User: The target is a peroxiredoxin family protein from Thermoproteaceae: MADKISMIVFTGTDDKMIPVGVISQAAAALGYEVYIFFTGWAMFKLLKQPMGEVWPKEFEGMVPKLKEGMARLKAPSWKDMLKQAKSMGAKVYVCSMMAEAAGLKKEDFDPTLVDDVVGVTTFLEQAKGGQVLFI

The starting design is a 68-residue minibinder: SERLERRLYREFRRAKAAVRRFFRVRRETGGDPNDPRYQRAFAVMGRRFDRFDRAMKAFMQDEVRRMQ

A model of the two together, with the target as the first chain:
């Protein structure tokens, strides 16, 4: 396999955004080609006007403690980690089919996070020969 | 697969229609989330998008398996 990792992100809860940030940043720092495709409910995390945080209901009580710990450690947010990965060459895409269904255009997404709105086939051709993760 | 691709396109059309219908109803109800028409259209839109999401996931999982 090539030194390439592609992440296909479906889950739109904040607990899943953390591994997206961590893996993308780490892989990029190790010299991997990194491609990230946001689709499904996860697409909404990348809007200019974000919907706010969404956590699994069973973990809601833990969120303040987690945030306290992250602040104490000066941990970057998942958006910061993603931006760091992008600064090292990682590319972030939104699924055009999902965006169209939701009535969204490229202009609706945060340009500091999203490189382009692309089709599934275009993304999968780019992902060939590397590792693919579903989140 | 052709079967999963047909399912994906079908769910895409249905999700898009449900989203358009919700925004029409939202306009007609003045955006009032307590209006039963608003609530029904919002619920329908959510269910159609969940189905479209699952169809996309199945399609992409199948495509990735065939690449490996």
């Amino acid at each position: 396999m090539a030194d390439k990792i592609s992440m296909i992100v479906f889950t739109g809860t904040d607990d899943k955004m953390i591994p997206v940030g961590v893996i993308s940043q780490a892989a990029a720092a190790l010299g991997y080609e990194v491609y990230i495709f946001f689709t499904g409910w996860a697409m909404f995390k990348l809007l200019k006007q974000p919907m706010g945080e969404v956590w699994p209901k069973e973990f809601e009580g833990m969120v303040p403690k987690l945030k306290e710990g992250m602040a104490r450690l000066k941990a970057p947010s998942w958006k910061d980690m993603l931006k760091q990965a992008k600064s090292m060459g990682a590319k972030v895409y939104v699924c055009s089919m999902m965006a169209e269904a939701a009535g969204l255009k490229k202009e609706d997404f945060d340009p500091t996070l999203v490189d382009d709105v692309v089709g599934v086939t275009t993304f999968l051709e780019q992902a060939k020969g590397g590792q693919v993760l579903f989140i | 697969s052709e079967r999963l691709e047909r399912r994906l396109y079908r769910e895409f059309r249905r999700a898009k229609a449900a989203v358009r219908r919700f925004f029409r109803v939202r306009r007609e109800t003045g955006g009032d989330p307590n209006d039963p028409r608003y609530q029904r259209a919002f619920a329908v839109m959510g269910r159609r998008f969940d189905r479209f999401d699952r169809a996309m996931k199945a399609f992409m999982q199948d495509e990735v398996r065939r690449m490996q």

Where do they meet?

Model: Binder helix 1 lies against target M97, E100, A101 and A102. Helix 2 runs from target W41, F44 and M98 across a hydrophobic surface that includes I8, F10, V120, L124 and F134. All structures and binding outcomes here come from computation, not experiment.

User: What happens with binder mutations F12L, F52I and D53Y?

Model: Predicted binding is greatly reduced. In the parent, meaning the best design so far, F12 and F52 both rest on target M97 and A101, while D53 meets target W41. The mutant has no reliable pose, so lost aromatic packing and crowding at position 53 are only possible explanations.

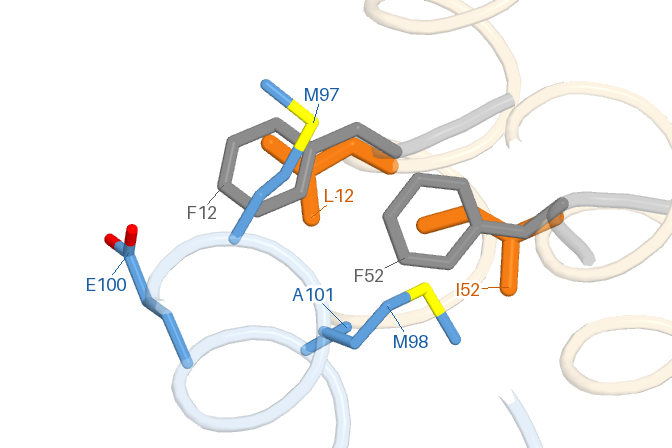
F12L and F52I beside target M97, M98, E100 and A101, with old side chains gray, new ones orange and target residues blue. Each close-up shows one of several predicted models, with close polar atoms joined by dashes; the text goes by what most predictions agree on, which may be fewer bonds.

User: What about V44R with D53N?

Model: This mutant ranks higher and becomes the parent. Position 53 shifts from target W41 to G40, and binder F49 picks up target M43. A neutral amide may suit this largely nonpolar patch better than a carboxylate. Position 44 has no consistent target contact before or after, though its contribution cannot be excluded.

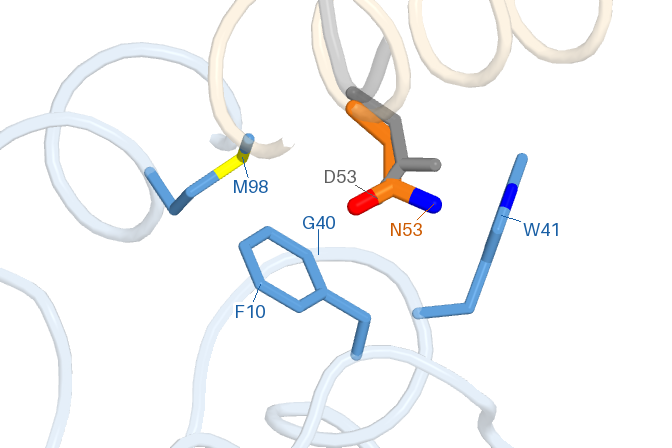
D53N near target F10, G40, W41 and M98.

User: And N53W, K57Y and Q61W?

Model: The modelled interaction gets much weaker. The parent's N53, K57 and Q61 touch target G40, F10 and F134, respectively. Large rings along this face of helix 2 may not fit, but the mutant's placement is too uncertain to tell.

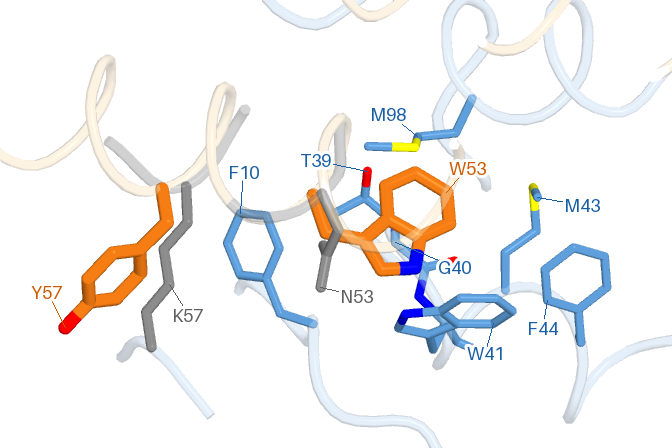
N53W and K57Y overlaid on the parent's pose, near target F10, G40 and W41.

User: How do F49W and D50L fare?

Model: They bring a predicted loss. Binder W49 keeps the phenylalanine's target partners, including W41, F44 and M98. L50 only grazes target W41, losing the hydrogen bond that D50 makes. Either the bulkier ring or the altered contact at position 50 could be responsible.

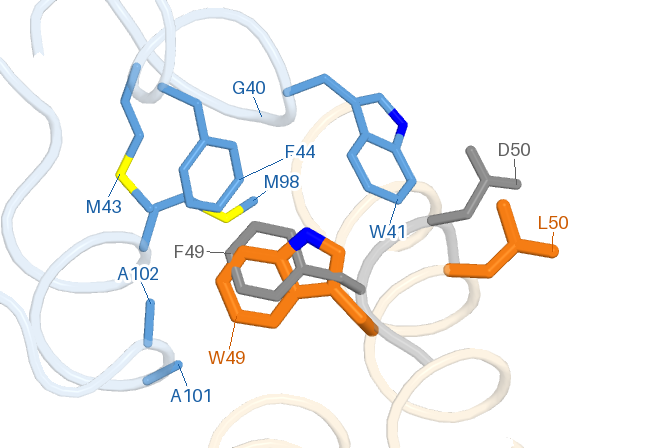
F49W and D50L beside target W41, F44 and M98.

User: What do G46M and D50T do?

Model: Predicted binding is greatly improved, and both carry forward. Binder M46 lies against target W41, which glycine hardly reaches, while T50 gives up the hydrogen bond to that ring. Elsewhere, binder M60 gains target F10, binder M67 trades target L124 for A127, and binder F49 loses target M43. Covering the indole with a flexible methionine plausibly helps, although neither mutation is tested alone.

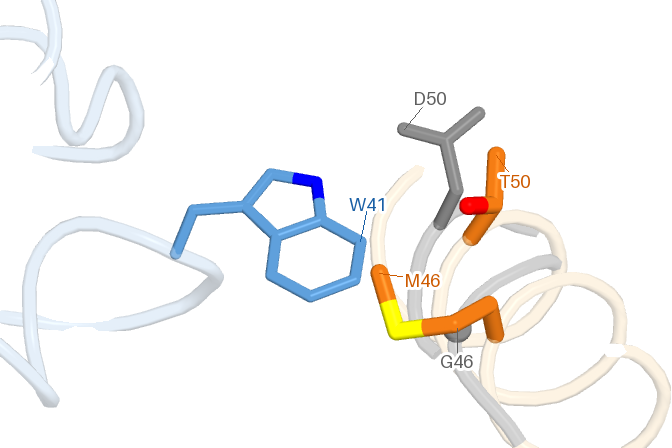
G46M and D50T beside target W41.

User: On that parent, what about F49I and T50Y?

Model: The mutant is far less likely to bind, by the model, and has no dependable pose. The parent's F49 nestles among target W41, F44, M98, A101 and A102. Isoleucine may underfill that space, and tyrosine may fit poorly where T50 just brushes target W41.

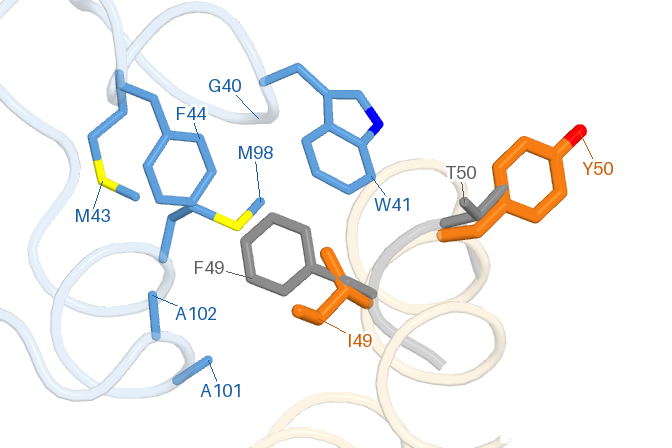
F49I and T50Y near target W41, F44 and M98.

User: And F12I with K57L?

Model: This pair ranks far lower. In the parent, F12 covers target M97, E100 and A101, and K57 leans on target F10. Branched side chains may match neither the ring's shape nor lysine's reach, though the new contacts are unresolved.

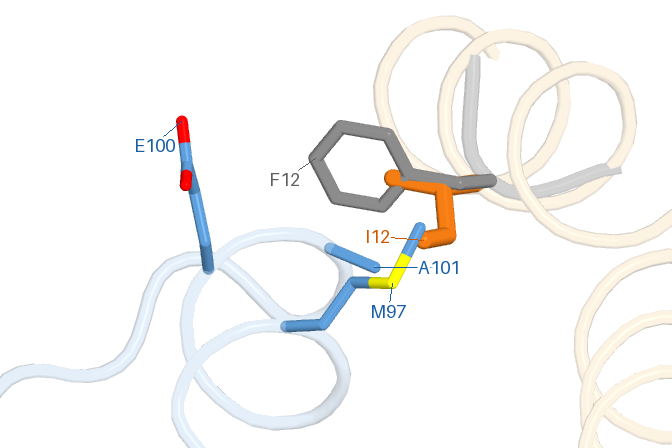
F12I overlaid on the parent's pose, with target M97, E100 and A101.

User: What comes of M56V, V64L and M67W?

Model: A large predicted loss follows, with no clear docking position. The parent's M56 reaches among target F10, M97, M98 and V120, a span valine probably cannot cover. Enlarging binder V64, beside target V132 and F134, or binder M67, beside target A127 and K128, could also cost something.

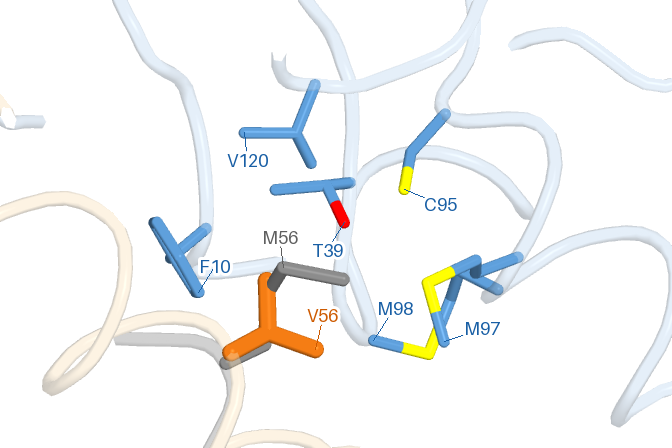
M56V among target F10, M97, M98 and V120.

User: How about Y9Q, F49I and E63L?

Model: Predicted binding is sharply reduced. The parent's Y9 touches target M97, its E63 touches target L124, and its F49 occupies the patch around target F44. No trustworthy pose emerges. F49I again accompanies a loss, which suggests the ring matters without isolating it.

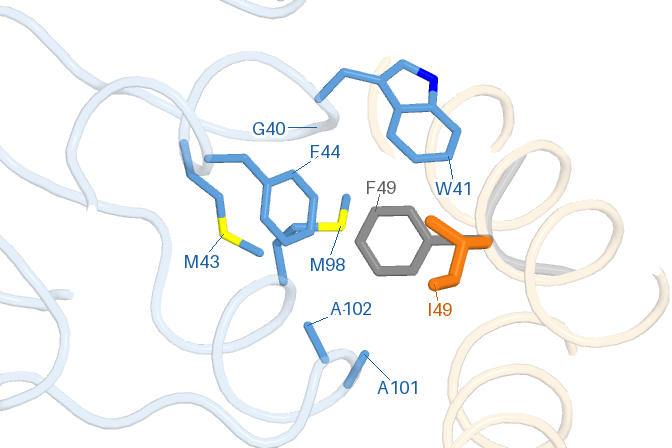
F49I beside target W41, F44 and M98.

User: What happens with M46V, M60R and Q61I?

Model: The modelled interaction becomes far weaker, leaving the pose uncertain. The parent's M60 sits among hydrophobic target residues, including I8, F10, F37 and L124, where arginine's charge is probably costly. Valine and isoleucine also favor helices less than the residues they replace against target W41 and F134.

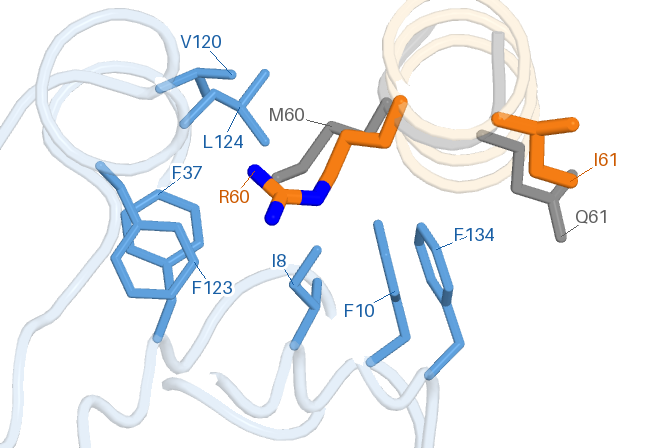
M60R and Q61I overlaid on the parent's pose, near target I8, F10, L124 and F134.

User: And F12Y, K57H and M67L?

Model: The mutant ranks much lower. Binder Y12 keeps target M97 and A101 and hydrogen-bonds to E100, but binder K16 loses its salt bridge to that glutamate, perhaps through competition with the hydroxyl. H57 still meets target F10. L67 keeps target K128 but loses A127, and binder M60 loses target L124, so looser packing may contribute too.

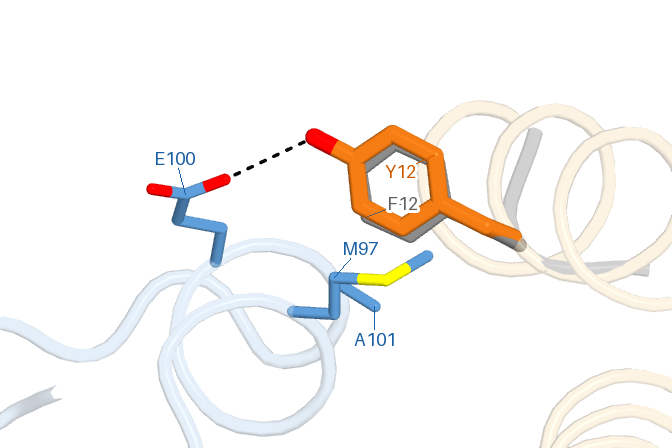
F12Y beside target M97, E100 and A101.

User: What about N53Y, F59I and M60L?

Model: By the model, binding is much less likely. The parent's N53 skims target G40 and W41, its F59 rests on target V120, and its M60 fills the neighboring hydrophobic patch. Tyrosine may be too large, or the shorter side chains may leave gaps; without a credible pose, the cause stays open.

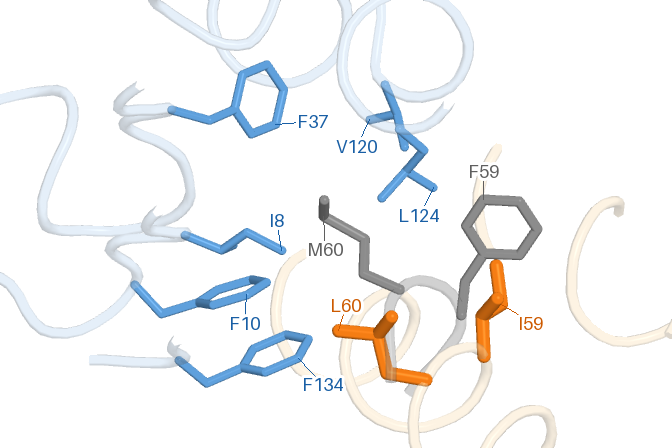
M60L and F59I overlaid on the parent's pose, near target I8, V120 and F134.

User: How do F12A and V64M fare?

Model: They give a large predicted loss and no settled pose. Alanine removes the ring covering target M97 and A101, probably leaving a gap. Methionine may also be too long for valine's place against target V132 and F134.

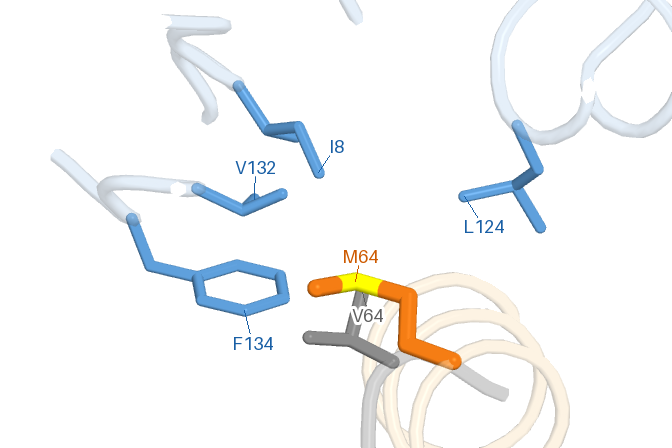
V64M near target I8, L124, V132 and F134.

User: And F12L, F49N and F52W?

Model: Predicted binding drops steeply. The parent's phenylalanines together enclose the target stretch from M97 to A102. Shrinking one, making another polar and enlarging the third plausibly spoils that fit, though the model cannot place the mutant reliably.

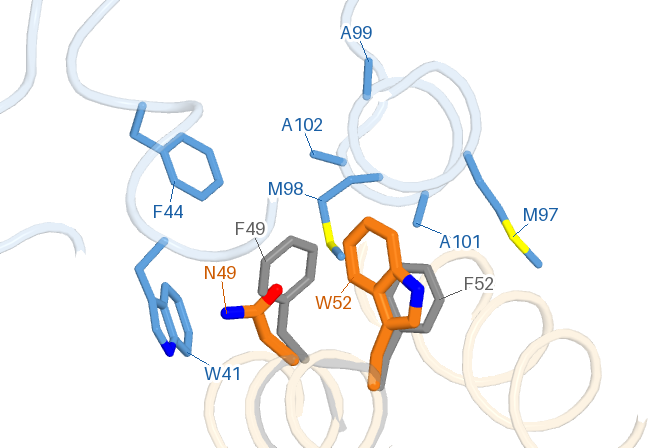
F49N and F52W overlaid on the parent's pose, with target W41, M97, M98 and A101.

User: What do F12Y, K16L and M46G do?

Model: The modelled interaction weakens greatly, and its geometry is unclear. Leucine cannot form K16's salt bridge with target E100, glycine removes the side chain covering target W41, and tyrosine adds a hydroxyl to the ring beside target M97. Any of these could contribute.

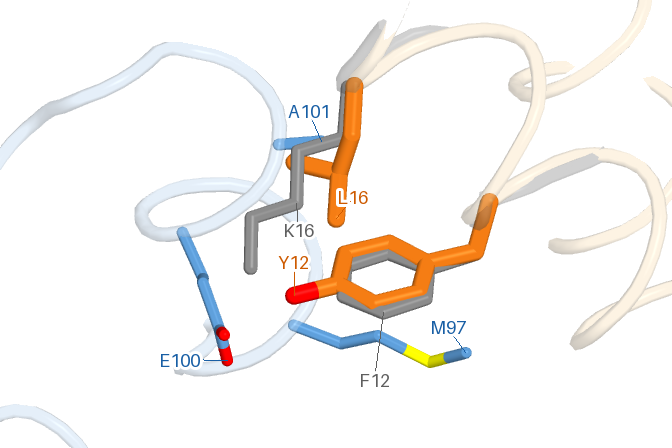
F12Y and K16L overlaid on the parent's pose, with target M97, E100 and A101.

User: What about F23M, M60L and Q61M?

Model: This is a predicted gain, and the mutant becomes the parent. Binder L60 keeps only target I8 and F134, while M61 offers target F134 a less polar neighbor than glutamine. Position 23 loses its faint touch on target A102, and binder V64 loses target F134. Meanwhile, binder N53 settles against target F10 and W41 and hydrogen-bonds to the W41 backbone. That closer seating may outweigh the lost packing, but no single mutation can take the credit.

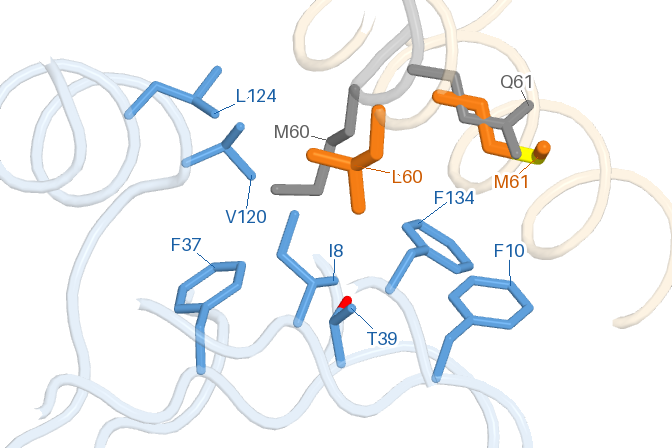
M60L and Q61M near target I8, F10 and F134.

User: And Y9R, N53F and V64E?

Model: The mutant ranks far lower, with no convincing pose. Phenylalanine cannot make N53's side-chain hydrogen bond to the target W41 backbone. The other mutations put charges where binder Y9 meets target M97 and binder V64 meets target V132, probably a poor match for those nonpolar partners.

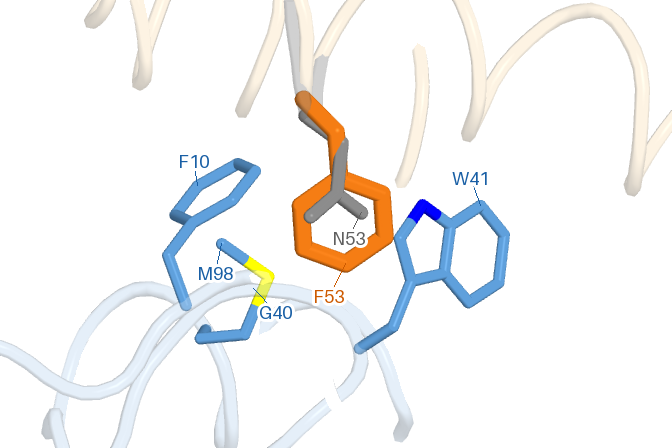
N53F overlaid on the parent's pose, with target F10, G40, W41 and M98.

User: Which design is best overall?

Model: The one carrying F23M, V44R, G46M, D50T, D53N, M60L and Q61M. It ranks far higher than the start, and its interface is predicted with confidence.

Its sequence is: SERLERRLYREFRRAKAAVRRFMRVRRETGGDPNDPRYQRAFARMMRRFTRFNRAMKAFLMDEVRRMQ

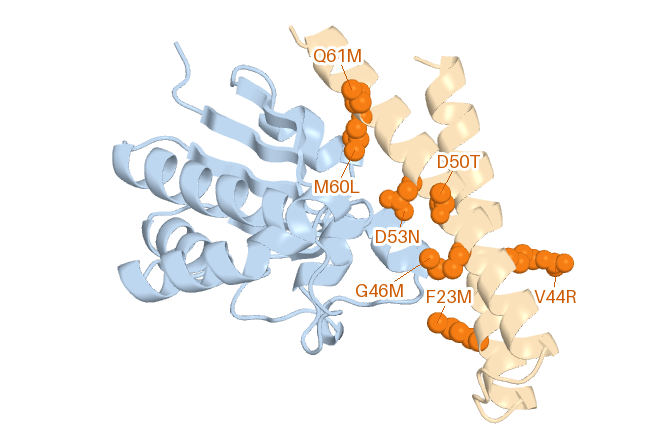
The whole final complex, with the target pale blue, the binder pale orange and side chains that differ from the start as orange spheres.

User: What does this target want from a binder?

Model: The predictions favor a closely fitted hydrophobic face with a few polar anchors, although grouped mutations make each position's preference an inference. Binder F12, F49 and F52 supply rings around target M97, M98 and A101, and binder M56 reaches toward target F10 and V120. Methionine at 46 covers target W41. Leucine at 60, methionine at 61 and valine at 64 suit the target strands bearing I8, V132 and F134.

The favored polar anchors are lysine at 16, paired with target E100, and a small, neutral asparagine at 53, bonded to the target W41 backbone. The hydrogen bond from binder position 50 appears dispensable, at least alongside M46.

The predictions argue against replacing those phenylalanines, even with other aromatics, putting a large ring at 53, or introducing charge at 60 or 64.